Tuning a nanobody against the RelE toxin

The target is the addiction module toxin RelE, with this sequence: MYTVDYTRQALKTHSKLPRNIALQIREKMADITEDPYAQHGNVTKLQNRAGYGLRVGDWRVIYNIDRGKTIIIVIKIGTRGEVYR

The starting nanobody, numbered sequentially along its chain, is: EVQLLESGGGEVQPGGSLRLSCAASGFTFSDYDMSWYRQAPGKQREWVSTIFVSGKTHYAESVKGRFTISRDNAKNTLYLQMSSLRAEDTAVYYCARLDLYGSTFYTGRGVDVWGQGTLVTVKP

In silico complex, binder last:
């Protein structure tokens, strides 16, 4: 069973998000743990870099899957323009 | 003062069923993701299930298909319906309110309020 962890930077950003966005991100990341490699709504595999992007409103969540540790690591949370720079 | 009060624990035969309740007070219950945890004798506390504000649910692998978490926001009450109980389900069960931000509930580090616990004993 996969679990979710956050980098220190991602945790800091998550703590400052609007309440509804923060809750939706937590729920959607938990959904992804049920089958991390399945197709999930609002999830795109990133092109020309490792990882995945989840959309929640105007926000984007960048995450990687560590199969060896069975963990999903949220790398970065930001707006569309910020997160892809 | 935020309080969580569990009830419904007791002794049950293997294969039996119990329903746990957790009465919440002192906060806006409908605004929080809520979880159940359990602690067997001599073991660390482990995550059992989470219900999100949306009503969506997630379960630990060991209880999938046997336990159902639910909530009644009008009654400020969280439930855990347990069925097909096994000896390894014997534990103190804790109701928990999850921290809003940034924490993972899988380890219990995302819990900001714990209940007192209710004992469930499944006879061998």

All structures and binding changes here are computed predictions, not measurements.

Can Gly102Leu, in the binder's CDR3 loop, be regarded as beneficial? No, it is predicted to be highly detrimental. The backbone of Gly102 makes a hydrogen bond to the target's His14, whereas that of Leu102 bonds to the target's Arg26. Farther along the loop, Phe105 loses its contact with RelE's Arg26, and Tyr106 comes away from RelE's Val4. Putting a bulky side chain where there was none seems to rearrange the loop. The starting design remains the parent, the best design so far and the one the next round builds on.

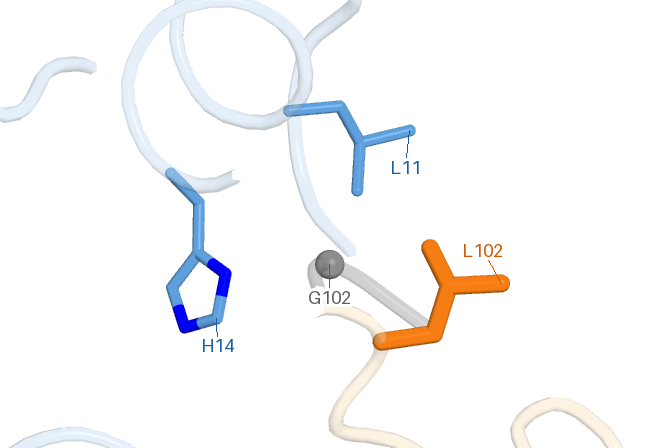
Gly102Leu beside RelE's Leu11 and His14, with the old side chain in gray, the new one in orange and target residues in blue. Only one of the repeated predictions is pictured each time, with dashes for its possible hydrogen bonds; a bond that most other predictions lack is treated as absent in the text.

Does the variant with Asp33Gln, Phe52Tyr and Tyr106Thr improve binding? No, the prediction is a large regression. In the parent, Asp33 in CDR1 forms a salt bridge with the target's Arg26, Phe52 in CDR2 lies against the target's Arg26, Glu27 and Ala30, and Tyr106 covers RelE's N-terminal residues. The substitutions remove a charge, add a hydroxyl to one ring and take another ring away. The variant cannot be placed reliably on RelE, and any of these changes could be responsible.

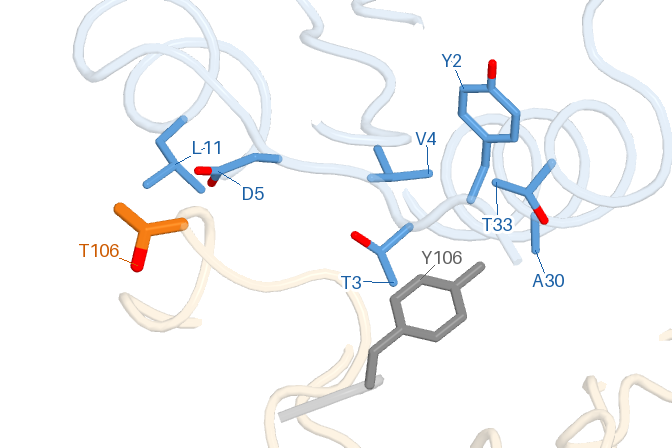
Tyr106Thr near RelE's Tyr2, Thr3 and Val4, with the variant laid onto the parent's pose.

Does Gly102Val weaken or strengthen the binder's grip? It weakens the predicted grip severely. No dependable binding arrangement emerges, so the fate of the backbone bond to the target's His14 is unknown. Valine branches close to the backbone and restricts its shape, which may suit this part of CDR3 poorly.

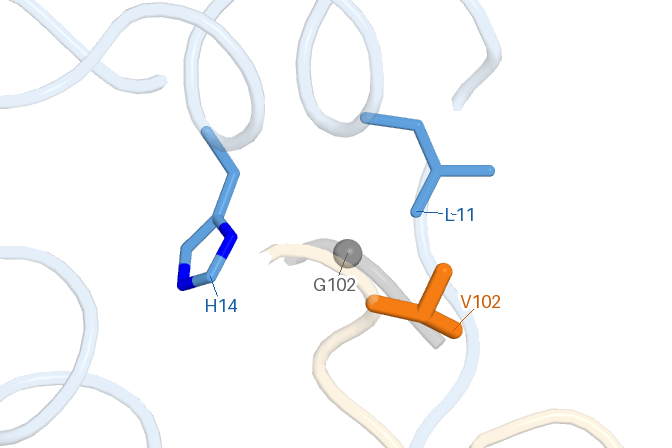
Gly102Val with RelE's Leu11 and His14.

Is His58Tyr, in CDR2, worth making? Probably not, as binding is predicted to fall. His58 rests against Ala30 and Glu34 of a target helix and forms hydrogen bonds with that helix's Asp31 and Glu34. Tyrosine keeps the packing and the bond to Asp31 but drops the bond to Glu34. The binder's Lys64 also loses its salt bridge to Glu34, and new CDR3 contacts with the target's Leu11 and Thr3 apparently do not compensate. Histidine's compact ring, with its two nitrogens, may be the better match for these neighbouring acids.

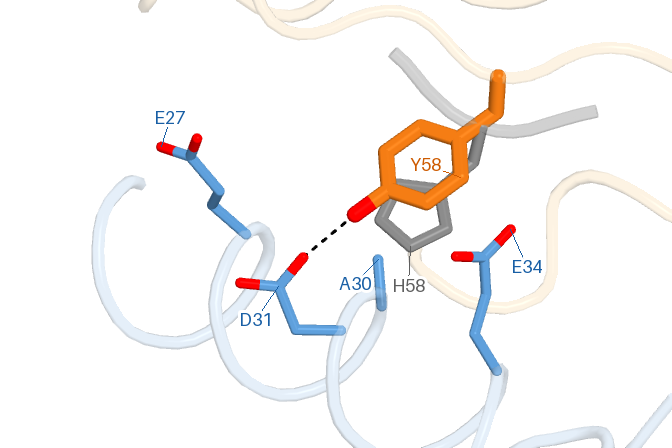
His58Tyr with RelE's Ala30, Asp31 and Glu34.

Do Asp31Tyr, Tyr32Phe and Asp33Asn, all in CDR1, help the binder engage its target? No, they are predicted to do considerable harm. The parent's Asp31 lies against RelE's Arg19 and bonds to it through the backbone, while Tyr32 only grazes that arginine. The variant has no trustworthy modelled complex to inspect. Removing negative charge opposite the target's Arg19 and Arg26 is a plausible cause, though this round cannot separate the substitutions.

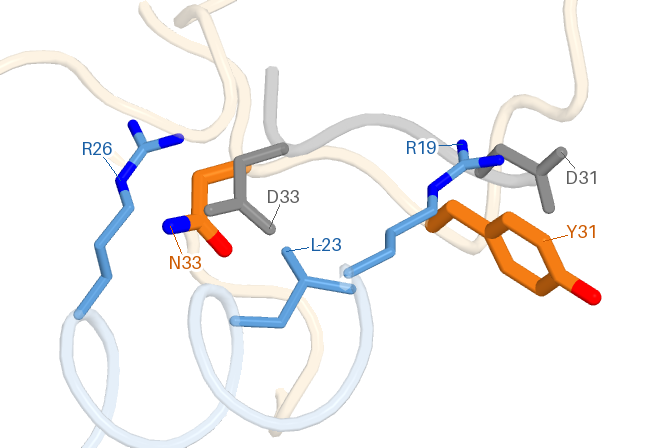
The binder's Asp31Tyr and Asp33Asn with RelE's Arg19, Leu23 and Arg26.

Is the combination of Tyr32Val, Asp99Asn and Tyr101Phe an improvement? No, computed binding is far worse. Position 32 stays at the fringe of the interface, but Asn99 lacks the backbone hydrogen bond that Asp99 makes to the target's Arg26. The ring at 101 moves from the target's Ser15 and Ala22 to its His14. Although some contacts appear elsewhere, the binder's Asp31 and Leu100 both stop pressing against RelE's Arg19, which suggests that the disturbance spreads beyond the substituted residues.

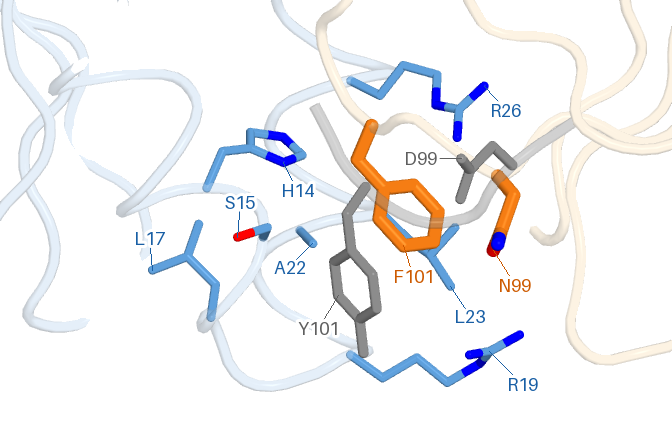
Tyr101Phe and Asp99Asn with RelE's His14, Ser15, Ala22 and Arg26.

Does Asp33Glu alone tighten or loosen the hold on RelE? It is predicted to loosen it greatly. Glutamate keeps the charge that pairs with the target's Arg26 and adds just one methylene group, yet no convincing complex results. The likely lesson is that the reach of this side chain matters, and that charge alone is not enough.

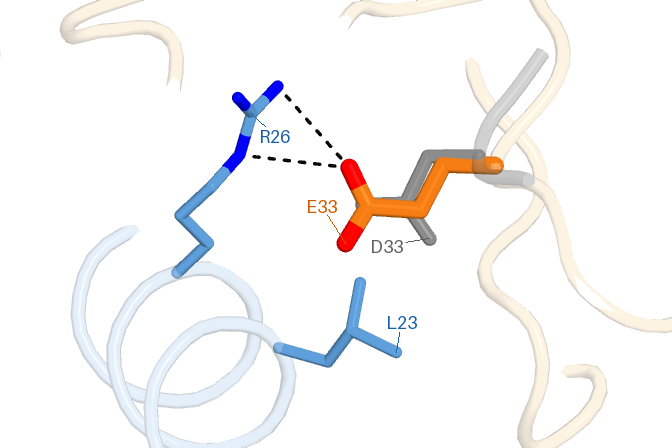
Asp33Glu with RelE's Leu23 and Arg26.

Would His58Ser be worthwhile? Probably not, since weaker binding is expected. Serine retains a hydrogen bond to the target's Glu34 but gives up the bond to the target's Asp31, along with the ring's packing against the helix. Contacts made by CDR3 shift too. Tyrosine and serine each preserve a different part of what histidine does, which may be why both fall short.

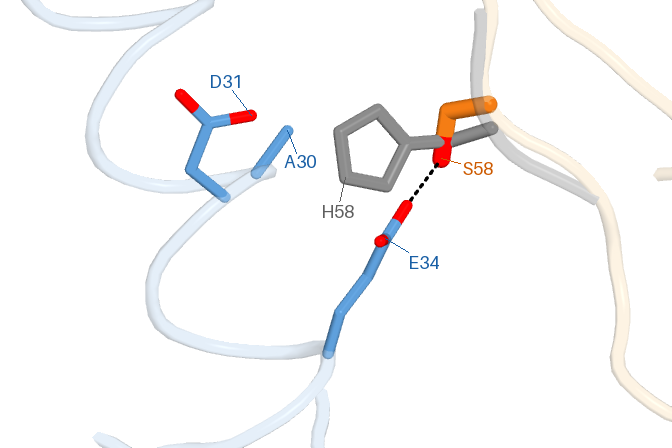
His58Ser with RelE's Ala30, Asp31 and Glu34.

Can Tyr59Val, Leu100Asp and Tyr101Asn together be called beneficial? Yes, they are predicted to benefit binding. Asp100 lies against the target's Arg19, as leucine does, and adds a salt bridge to it. Asn101 stays against the target's Ser15, leaves Ala22 and makes a backbone hydrogen bond to His14. Position 59 goes from brushing RelE's Met1 to having no consistent contact. The new charge pair is an appealing explanation, but its effect is not isolated. All three substitutions pass into the new parent.

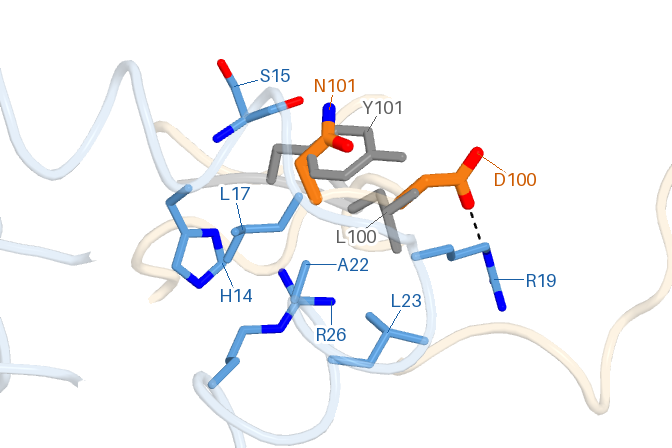
Tyr101Asn and Leu100Asp with RelE's His14, Ser15 and Arg19.

Does Gly102Leu represent an improvement on this new parent? No, it is a predicted regression. Gly102 now only skims the target, whereas leucine nestles among RelE's Tyr6, His14, Ile25 and Arg26 and bonds to Tyr6 through its backbone. Its neighbours appear to pay for this: Asn101 lets go of the target's His14 and Ser15, and Thr104 loses its hydrogen bond to the target's Val4. A residue can gain contacts while the design as a whole suffers.

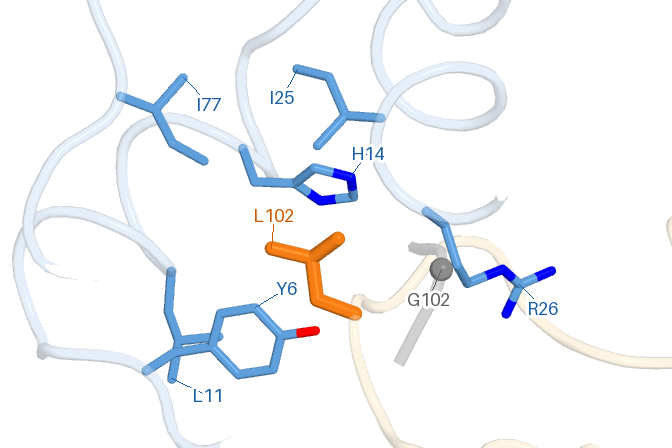
Gly102Leu among RelE's Tyr6, His14, Ile25 and Arg26, with the parent laid onto the new pose.

Do Leu98Asn, Asp100Leu and Asn101Phe strengthen or weaken the grip? They weaken it sharply in the prediction. The parent's Leu98 leans on the target's Arg26, Asp100 pairs with its Arg19, and Asn101 meets its His14 and Ser15. Each substitution swaps polar character for nonpolar or the reverse. With no reliable placement for the variant, the contacts cannot say which swap matters most.

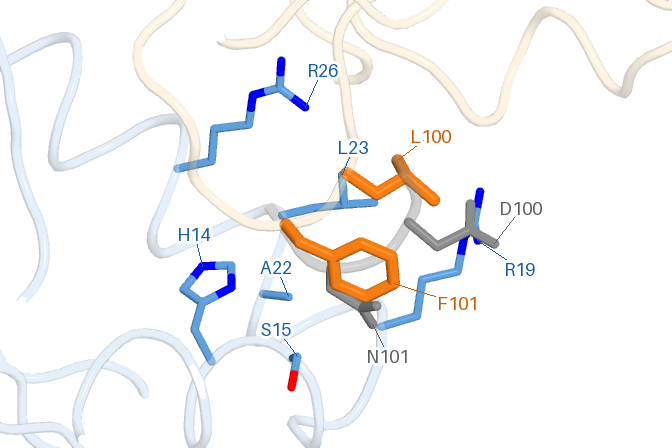
Asn101Phe and Asp100Leu with RelE's His14, Ser15 and Arg19.

What about Asp100Val: is it worth it? Probably, yes, because a gain in binding is predicted. The salt bridge disappears, but valine stays against the target's Arg19 and also reaches its Leu23. Next door, the binder's Asn101 gains hydrogen bonds to the backbone of RelE's His14 and Leu17. A compact nonpolar group seems to suit the patch formed by the leucine and the arginine's hydrocarbon stem, perhaps because it avoids the cost of stripping water from a charge. Val100 joins the parent.

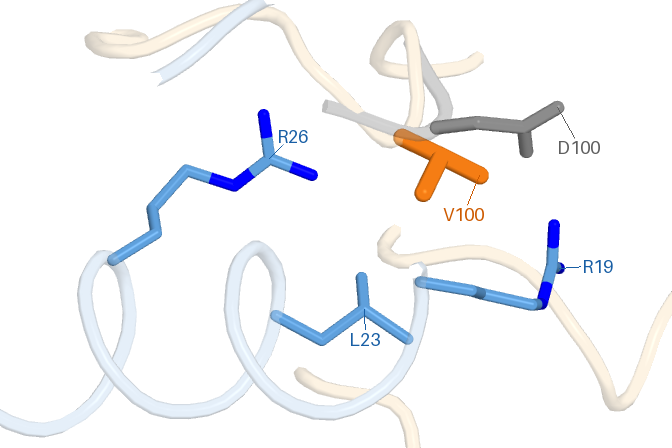
Asp100Val with RelE's Arg19, Leu23 and Arg26.

Is Ser103Thr beneficial for engaging RelE? No, it is predicted to be inconsequential. Ser103 sits against the target's Tyr6 and His14, with a backbone hydrogen bond to Tyr6. Threonine, larger by a methyl group, extends the packing to the target's Leu11 but loses that bond, and the binder's Asn101 sheds some contacts too. Gains and losses seem to cancel, and the parent keeps serine.

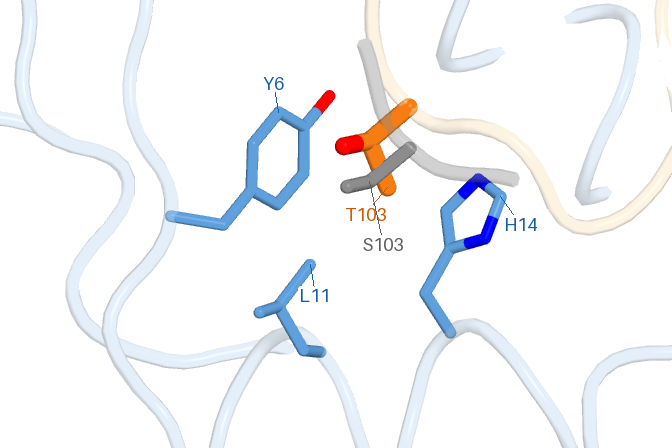
Ser103Thr with RelE's Tyr6, Leu11 and His14.

Does the variant carrying Asn101Tyr, Gly102Ser and Ser103Thr bind better? Yes, the model predicts an improvement. The restored Tyr101 keeps asparagine's backbone bond to the target's His14 and a bond to the backbone of Leu17, while spreading its ring across RelE's His14, Ser15 and Ala22. Ser102 preserves the backbone bond to the target's Arg26 that glycine makes in this parent, and Thr103 rests on the target's Tyr6 and His14. The binder's Tyr106 leaves RelE's N-terminus. Since Ser103Thr alone is neutral, the gain may come from the other substitutions or from the combination. This variant becomes the parent.

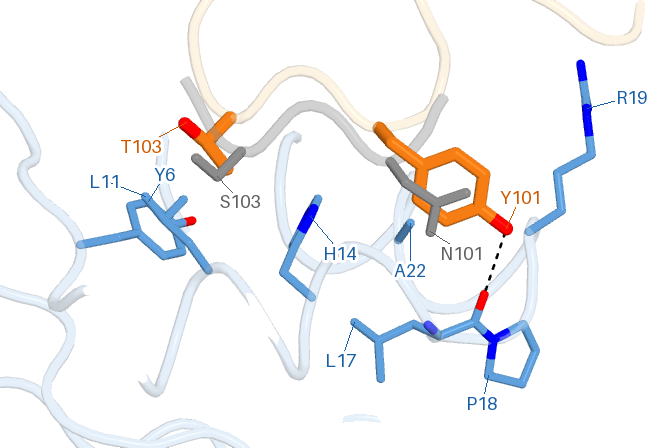
Asn101Tyr and Ser103Thr with RelE's Tyr6, His14, Leu17 and Ala22.

Is the grip firmer or weaker with Asp33Glu, Ser54Tyr and Val100Tyr? It is predicted to be much weaker. Glu33 does form the salt bridge with the target's Arg26, but the binder's Leu98 and Asp99 lose their hold on that arginine. Tyr54 trades serine's hydrogen bond to RelE's Glu27 for contact with Leu23. Tyr100 remains on the target's Arg19 but leaves Leu23, and its backbone now bonds to Arg26. Three larger side chains may simply crowd this face of the helix.

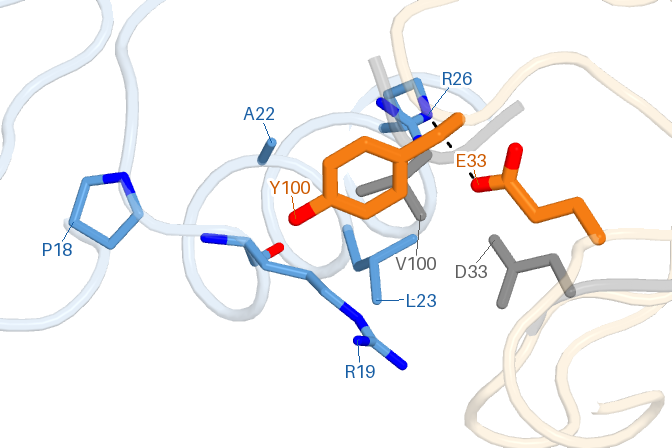
Val100Tyr and Asp33Glu with RelE's Arg19, Leu23 and Arg26.

Are Leu98Asn, Ser102Gly and Thr103Ser worth adopting? Probably not, as binding is predicted to fall steeply. Asn98 hardly reaches the target's Arg26, Gly102 lacks the backbone bond to it, and Ser103 touches the target's Tyr6 but no longer its His14. Earlier parents manage with Gly102 and Ser103, so suspicion falls on the loss of leucine's nonpolar surface, although that substitution is not tested alone.

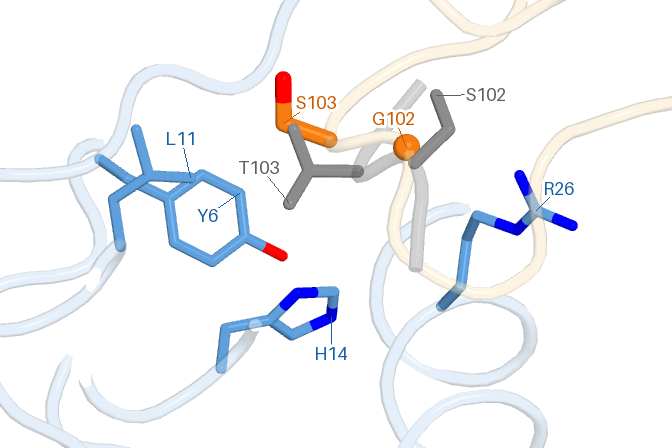
Thr103Ser and Ser102Gly with RelE's Tyr6, His14 and Arg26.

Can Phe52Leu, Ser54Ile and Thr103Asn be considered helpful? No, their computed effect is strongly detrimental. In the parent, Phe52 lies against the target's Glu27, Ser54 forms a hydrogen bond with it, and Thr103 meets the target's Tyr6 and His14. The variant removes the ring, replaces the bonding hydroxyl with hydrocarbon and puts an amide at 103. Its position on RelE is too uncertain for contacts to explain the loss, and the parent stands.

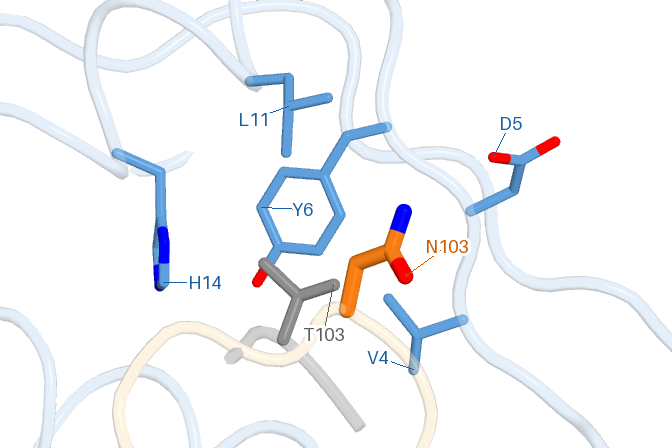
Thr103Asn with RelE's Tyr6, Leu11 and His14.

The best design overall is therefore the one from the Asn101Tyr, Gly102Ser and Ser103Thr round, and it is predicted to bind far better than the start. Its net substitutions are Tyr59Val, Leu100Val, Gly102Ser and Ser103Thr, with position 101 back at tyrosine.

Its sequence is: EVQLLESGGGEVQPGGSLRLSCAASGFTFSDYDMSWYRQAPGKQREWVSTIFVSGKTHVAESVKGRFTISRDNAKNTLYLQMSSLRAEDTAVYYCARLDVYSTTFYTGRGVDVWGQGTLVTVKP

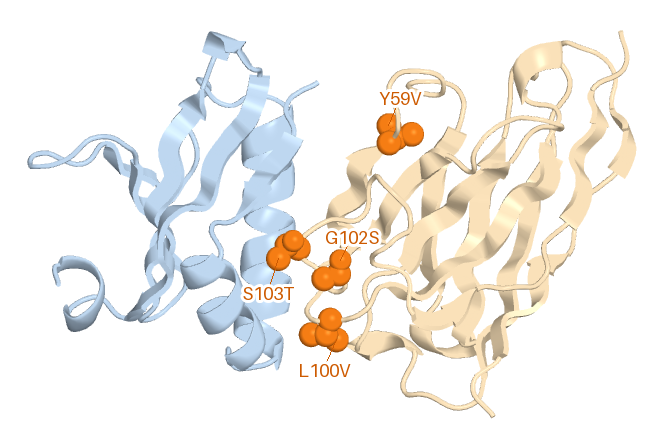
The whole final complex, with RelE in pale blue, the binder in pale orange and the side chains that differ from the start as orange spheres.

The predictions favor a binder that follows RelE's helix from Arg19 to Glu34 and surrounds its Arg26. The binder holds that arginine with a short acid at 33, nonpolar surfaces from Leu98 and Phe105, and backbone bonds from 99 and 102. Toward the helix's acidic end, it offers the ring of Phe52, the hydroxyl of Ser54, the positive charges of Lys56 and Lys64, and His58, which outperforms both tyrosine and serine. In CDR3, the favored combination is a compact nonpolar valine at 100, a tyrosine that both packs and hydrogen bonds at 101, a small residue at 102 and a small hydroxyl-bearing one at 103.

The predictions argue most directly against lengthening the binder's Asp33, replacing His58, or putting leucine or valine at 102. Neutralizing Asp33, making Leu98 polar and altering Phe52 or Ser54 also look risky, although that evidence comes only from rounds with several substitutions at once.